Substitutions in a nanobody directed at an Alistipes thioredoxin domain-containing protein

Target sequence: MKRLLLLVAAAAFAACGNNPRKTVADRQQDDCVEVLCFYGAKRCATCIAIETGVKEVVETDFAGQVGAGEVYFRIIDIAKPENEALADRYEVTWSALLLNKWRDGKETVTDLTQFAFANARTNPEQFKAELCAEIRKQLGE

Starting nanobody sequence: QLQLVESGGGLVQAGGSMRLSCAASRNIAGYNVGWHRQAPGKQRELVAKIYDDSTDYADSVKGRFTISRDNTKNTVYLQMNSLKVEDTAVYYCAAGVPDDDFSYWGQGTQVTVSS

Predicted complex (target, then binder):
């Protein structure tokens, strides 16, 4: 059973060298959930609390899924010119927390920004528990 | 719990090439993985990192070093070409989440470049 998954990866025709993934406007990803943390020129205490809470959830509750390439955690500085296309793709102009579910080459974005700003610093255990539950939900969909 | 084991270090002549390997104890496809080095009397410095399909290099090694990953073998490589005496250092494999974190470290492998 698990050996058949390796054959599917091999059938990808060594596509790991394909450069379309590097053009931000034309992103393609295998099925996964990306936890996208965008920040602007200033990192406030709440922004730091969000990153800390996300890191804890990803490392403790999703270590296996990270290893398998099923969960990614990306921190994006929107002030850097190299990140302008990525910020534009997800319509981010300020600090944001997004979940981006990839399924069959299609993205579904869930915007958690207001939830994160309301809870990450003042209710960190609730923030982590609800974030964990949402990531699990999206992995199962 | 993620364990990293480096191999491939040793003695090489200046101008030569060497490939380092970092074997991981589990799948690492979603991990940020990097090579750091520490020369005698110097601070440890990031040499190269790979996260998903993105790579980044220290200016001192751009064009000479290439980081790559084989997820079927849970292994990250550092191909080092045009080696210089100043590349002499202990090289460490490190990994973490997110792309600027390195929480898990290998034991290091010595690279010595002779003139």
């Amino acid at each position: 059973m698990k050996r058949l998954l390796l054959l599917v990866a091999a059938a990808a025709f060594a596509a790991c060298g394909n450069n379309p993934r590097k053009t931000v406007a034309d992103r393609q990803q295998d099925d996964c959930v990306e936890v996208l943390c965008f920040y602007g020129a200033k990192r406030c205490a709440t922004c730091i609390a969000i990153e800390t809470g996300v890191k804890e959830v990803v490392e403790t509750d999703f270590a296996g899924q990270v290893g398998a390439g099923e969960v990614y955690f990306r921190i994006i500085d929107i002030a850097k010119p190299e990140n302008e296309a990525l910020a534009d793709r997800y319509e981010v102009t300020w600090s944001a927390l997004l979940l981006n579910k990839w399924r069959d080459g299609k993205e579904t974005v869930t915007d958690l920004t207001q939830f994160a700003f309301a809870n990450a610093r003042t209710n960190p255990e609730q923030f982590k528990a609800e974030l964990c539950a949402e990531i699990r939900k999206q992995l199962g969909e | 719990q993620l364990q990293l084991v480096e191999s491939g270090g040793g003695l090489v002549q200046a101008g030569g090439s060497m490939r380092l390997s970092c074997a991981a104890s589990r799948n690492i496809a979603g991990y940020n993985v990097g090579w750091h080095r520490q020369a005698p009397g110097k601070q440890r410095e990031l040499v190269a990192k790979i996260y998903d399909d993105s790579t980044d290099y220290a200016d001192s090694v751009k064009g000479r070093f290439t980081i790559s990953r084989d997820n079927t073998k849970n292994t990250v490589y550092l191909q080092m070409n045009s080696l210089k005496v100043e590349d002499t250092a202990v090289y460490y494999c490190a990994a973490g989440v997110p792309d600027d974190d390195f929480s898990y470290w290998g034991q290091g492998t010595q690279v010595t470049v002779s003139s």

The site on the target, a thioredoxin domain-containing protein from Alistipes, comprised a helical stretch from K55 to A68, the loop residues Q29, D30 and G69, and a strand from Y72 to I75. Residues are numbered sequentially along each chain, without an antibody scheme. All structures and binding effects were computed rather than measured.

In the starting binder, CDR1 lay against target V66 and G67, CDR2 met the strand, and CDR3 spanned helix and strand. Each design was made from the running best, initially this binder, and its substitutions were carried forward only where stated.

Y51F with D53G was computed to be negative for binding. Binder Y51 had rested against target Y72 and R74 and hydrogen bonded to the F73 backbone, whereas binder D53 had no stable contact. The variant could not be placed reliably. Loss of the tyrosine hydroxyl was a plausible cause, although glycine may also have loosened CDR2.

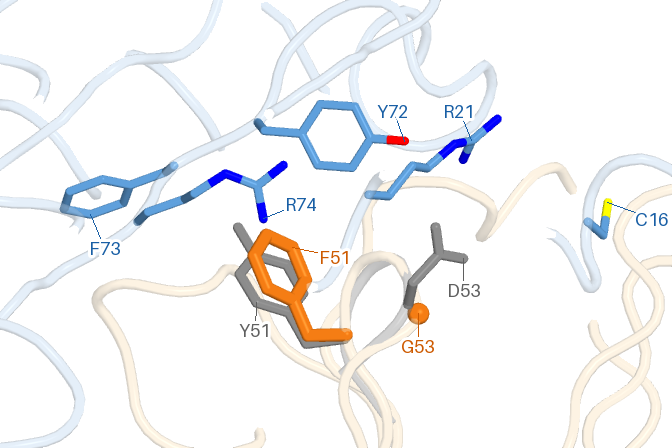
Y51F and D53G overlaid on the earlier pose near target Y72, F73 and R74, with old side chains gray, new ones orange and target residues blue. The close-ups each come from a single predicted structure, whose polar contacts are dashed; a bond that most other predictions lack is treated as absent in the text.

The predicted verdict on Y51Q with D52N was an impaired binder. Binder D52 had formed a salt bridge with target R74, hydrogen bonded to Q29 and touched Y72. No dependable pose emerged, so the removal of this charge could not be weighed against the loss of the aromatic ring at binder position 51.

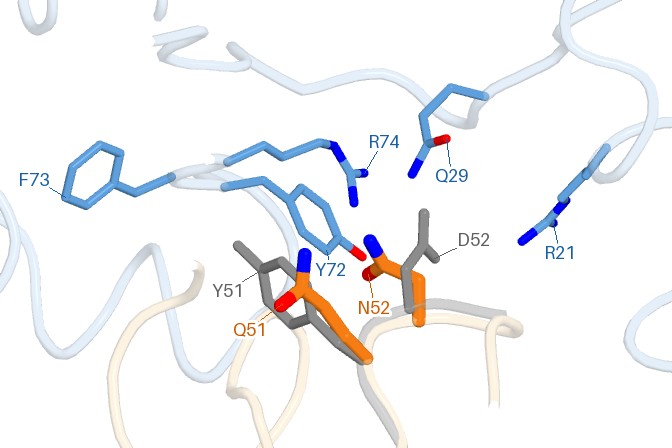
Y51Q and D52N overlaid on the earlier pose near target Q29, Y72, F73 and R74.

In this binder, A29K with D52I boosted predicted binding, and both entered the running best. Binder K29 kept the main-chain hydrogen bond to target G67, and its longer side chain came with new contacts to A68 and G69. Binder I52 gave up the polar interactions of aspartate but stayed against target Y72, whose ring suits a nonpolar neighbour. The salt bridge was thus dispensable in this pairing, although either substitution could have supplied the gain.

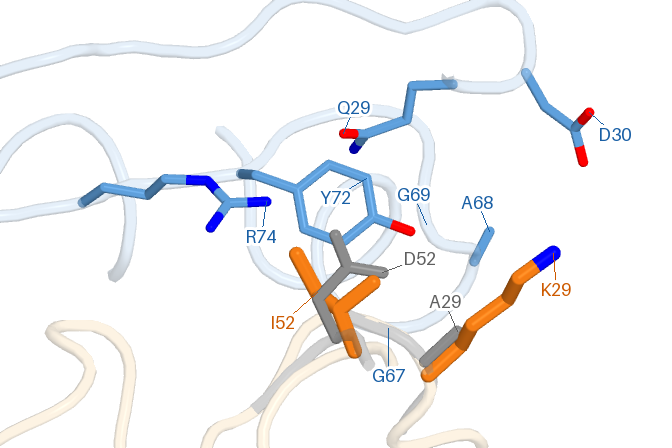
A29K and D52I with target G67, A68, G69, Y72 and R74.

In the model, Y31D with D99T appeared to leave the nanobody far worse at binding. Binder Y31 had covered target V66 and G67, while D99 only grazed target F73 and I75. The variant had no reliable pose, but a carboxylate facing the nonpolar patch at V66 was the likelier liability.

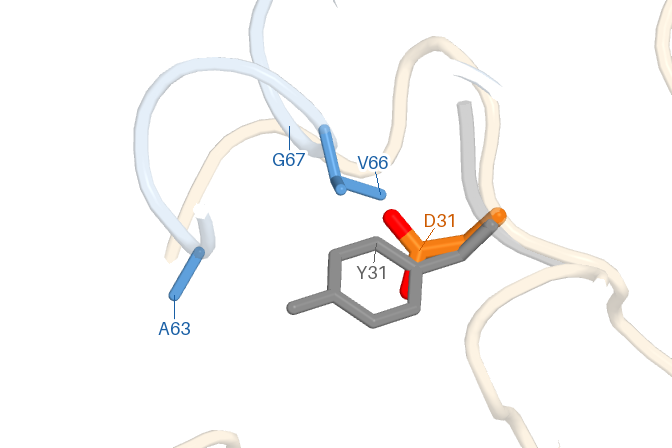
Y31D overlaid on the earlier pose near target A63, V66 and G67.

When it came to Y31F with V97F, predicted binding got worse. Binder F31 still lay on target V66 and G67. At position 97, phenylalanine retained target V58 and E59 but exchanged F73 for A63 and V66. The ring may have been too bulky to sit between helix and strand, or the hydroxyl at position 31 may have mattered.

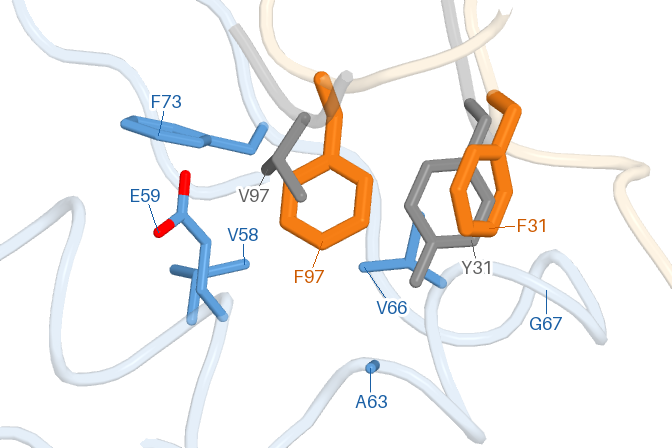
Y31F and V97F with target V58, E59, A63, V66, G67 and F73.

Computed against the running best, R26V was positive for binding and was carried forward. Binder R26 had only brushed target A63 and G64, and valine made no persistent contact. The one addition elsewhere, binder D101 approaching the similarly charged target E59, would ordinarily be unfavourable. The contacts therefore did not explain the gain.

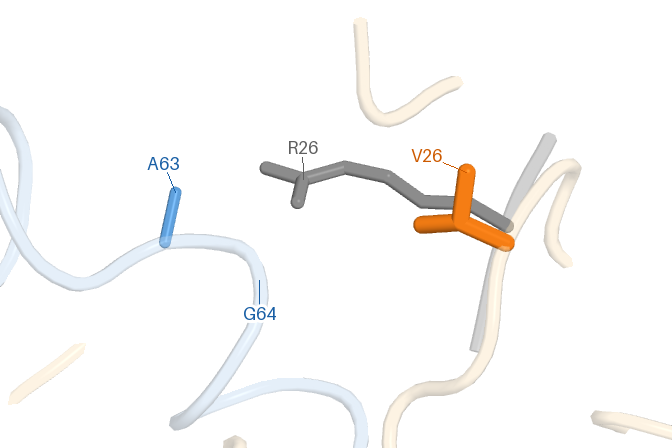
R26V with target A63 and G64.

The D99I design was predicted to be an impaired binder. Isoleucine settled against target I75, where aspartate had merely skimmed the strand, but binder P98 lost its own contact with I75. Although binder Y31 gained a hydrogen bond to the target A63 backbone and V97 reached target E59, the new side chain may have displaced a useful neighbour.

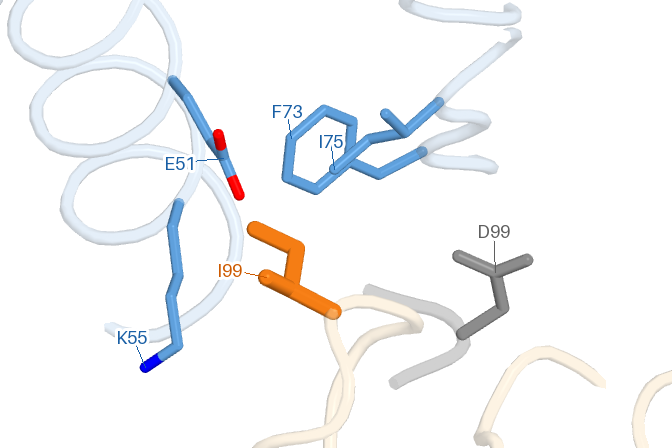
D99I near target K55, F73 and I75, with the old binder overlaid on the new pose.

G30Y reduced modelled binding. Binder G30 had made a main-chain hydrogen bond with target V66, which tyrosine replaced with packing across G67, A68, G69 and Y72. Binder Y31 and S103 gained hydrogen bonds to target A63 and E59, respectively, but binder K29 lost A68 and G69, and Y51 lost R74. Making room for the ring apparently cost more than its contacts returned.

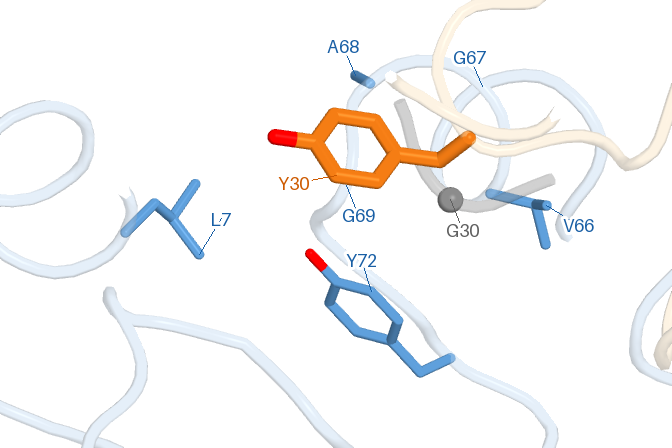
G30Y with target V66, G67, A68, G69 and Y72.

In the model, I52G with P98V left binding about the same, and the running best stood. Glycine all but relinquished target Y72, although binder Y51 picked up that ring. Valine preserved the contacts of proline with target F73 and I75, while binder V97 moved from F73 to V58 and E59. The substitutions may each have been neutral, or may have offset one another.

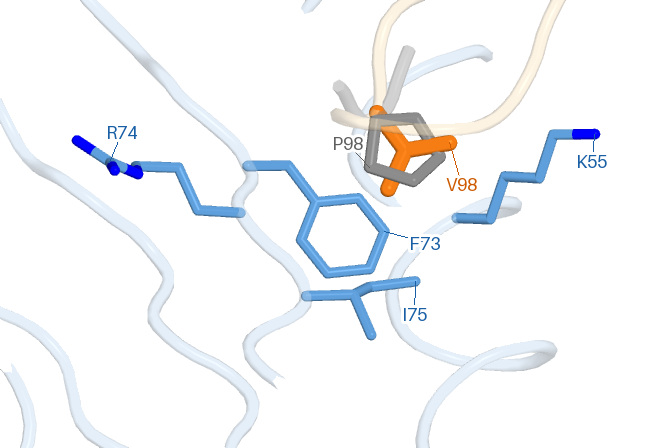
P98V with target K55, F73, R74 and I75.

With P98T, predicted binding got better, and threonine joined the running best. Binder T98 lay against target F73 and I75 as proline had, and binder V97 again left F73 for V58 and E59. Releasing the proline ring may have let CDR3 settle toward the helix. Since the same shift accompanied valine in the preceding design, it did not by itself guarantee a gain.

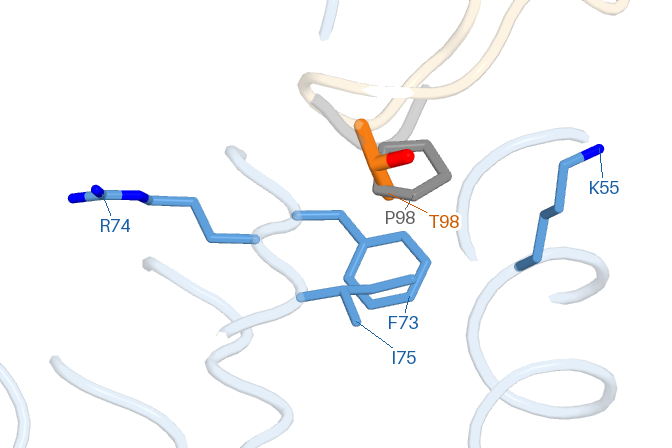
P98T with target K55, F73, R74 and I75.

G30V with D101S was computed to be strongly negative for binding, and no trustworthy pose was obtained. A branched side chain at position 30 probably obstructed the close backbone approach to target V66. Serine also removed the charge with which binder D101 had paired with target K55, along with any repulsion from E59. The two effects could not be separated.

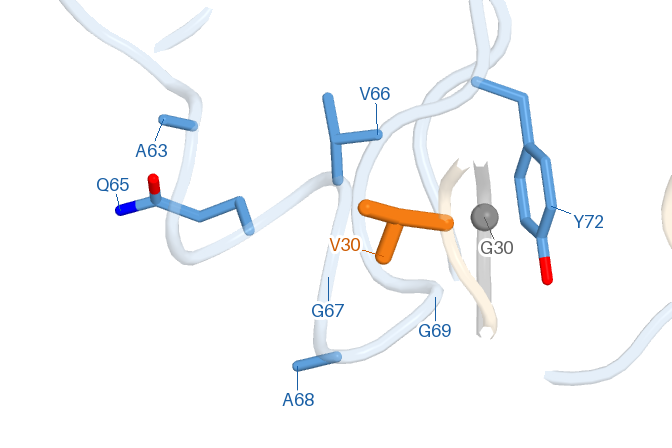
G30V overlaid on the earlier pose near target V66, G67, A68, G69 and Y72.

For Y31P with D101L, the predicted verdict was a severely impaired binder whose position on the target was uncertain. Proline removed the ring that had covered target V66 and G67 and would constrain the CDR1 backbone, while leucine could not form the salt bridge to target K55. Either could have contributed.

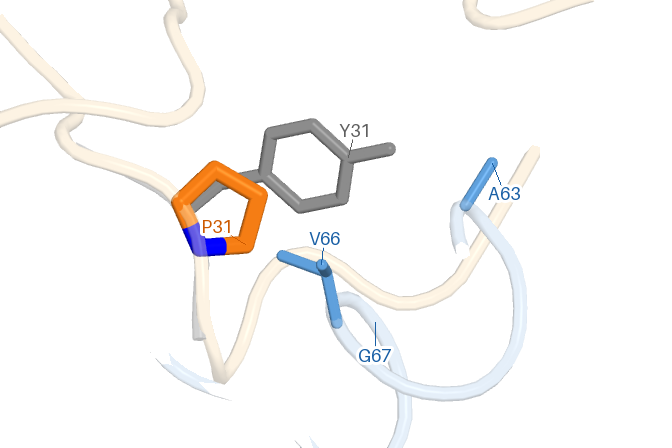
Y31P overlaid on the earlier pose near target A63, V66 and G67.

I28L with Y104P greatly reduced predicted binding. Binder position 28 remained in marginal contact with target G67, whereas P104 lost the packing of tyrosine against target E59. Hydrogen bonds from binder N27 to the target G67 backbone and from binder S103 to target K55 also disappeared, although V97 reached target V66. Proline may have distorted CDR3, but a contribution from leucine could not be excluded.

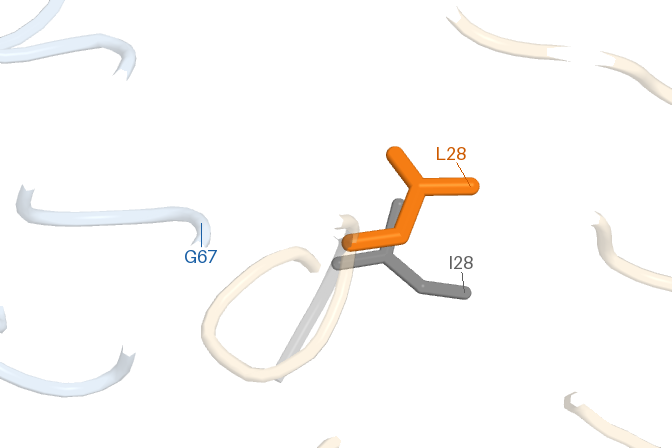
I28L with target G67.

In the model, G30F appeared to make the nanobody far worse at binding, and the variant could not be positioned with any certainty. As with tyrosine and valine, the added bulk probably hindered the main-chain hydrogen bond that binder G30 had made with target V66.

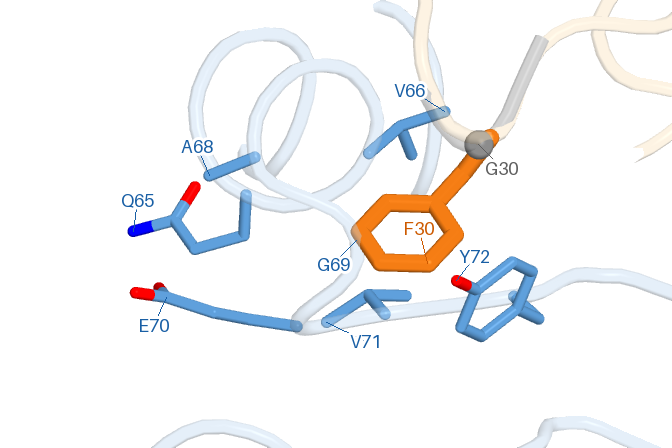
G30F overlaid on the earlier pose near target V66, A68, G69 and Y72.

When it came to Y31P alone, predicted binding got far worse. Proline still touched target V66 and G67, but binder N27 lost its hydrogen bond to the G67 backbone. New contacts of N27 with target A68 and of V97 with target K55 did not compensate. This substitution was thus sufficient for a large loss, plausibly through an altered CDR1 conformation.

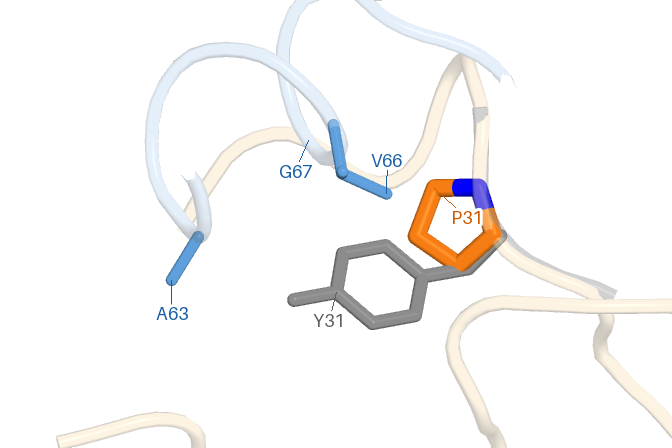
Y31P with target A63, V66 and G67.

Computed against the running best, K29Q was negative for binding. The binder's glutamine kept both the main-chain hydrogen bond to target G67 and the packing against A68 and G69, so the contacts did not account for the loss. A longer-range attraction between lysine and target D30 was conceivable but unproven.

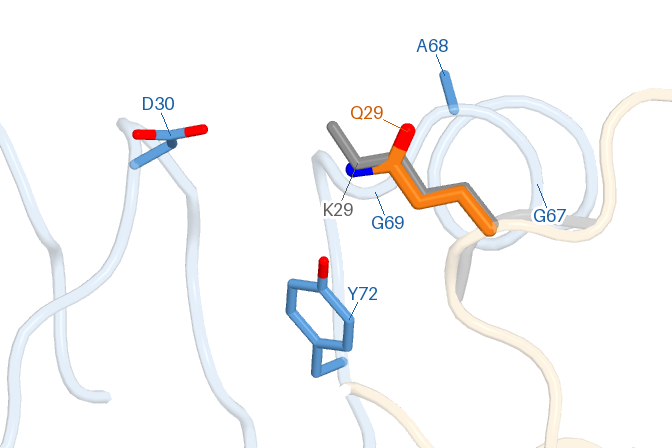
K29Q with target D30, G67, A68 and G69.

The design combining V26R and I52M was predicted to be an improved binder and became the running best. The restored arginine now rested on target A63, and methionine, like isoleucine, lay against target Y72. Its flexible, sulfur-containing side chain may have fitted the ring better. Because removing R26 had earlier helped, methionine was a plausible source of the gain, but neither substitution was tested alone in this background.

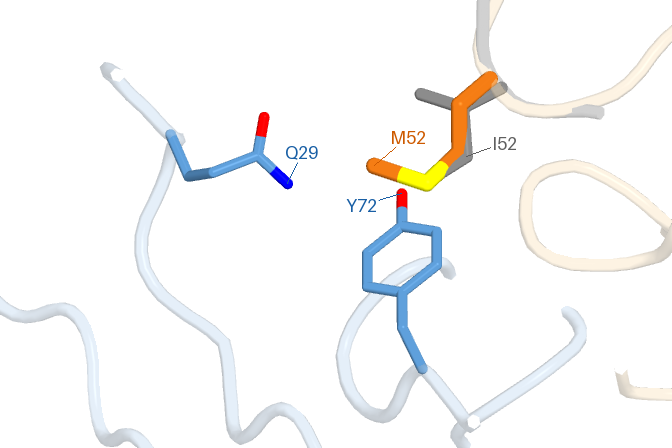
I52M with target Q29 and Y72.

This design was the best overall. It differed from the start by A29K, D52M and P98T, had a confidently modelled interface, and was predicted to bind far better.

Final nanobody sequence: QLQLVESGGGLVQAGGSMRLSCAASRNIKGYNVGWHRQAPGKQRELVAKIYMDSTDYADSVKGRFTISRDNTKNTVYLQMNSLKVEDTAVYYCAAGVTDDDFSYWGQGTQVTVSS

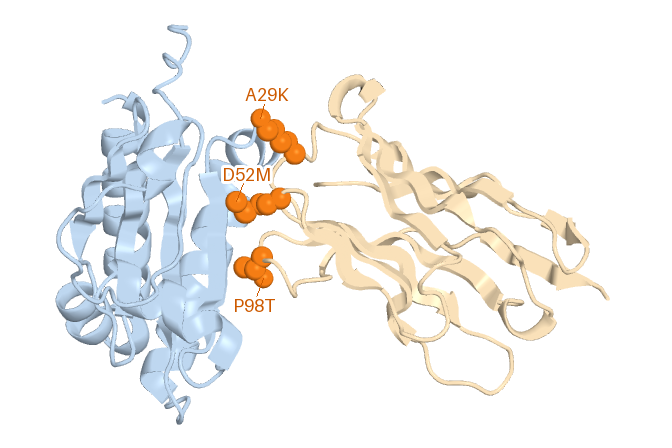
The final complex, with the target pale blue, the binder pale orange and side chains that differ from the start as orange spheres.

The predictions favoured a CDR1 held closely against the target backbone, with binder N27 and K29 hydrogen bonded to G67, G30 to V66, and Y31 to A63. Lysine was preferred at position 29, glycine at 30 and tyrosine at 31. Along the strand, they favoured binder Y51 bonded to target F73, a nonpolar residue such as methionine at 52 against Y72, and threonine at 98 against F73 and I75. On the helix, the best design kept a compact V97 beside target V58 and E59, with binder D101 and S103 engaging K55. The predictions argued against bulk at position 30, proline at 31 and isoleucine at 99 and, on the evidence of paired substitutions only, against replacing Y51, enlarging V97 or placing proline at 104.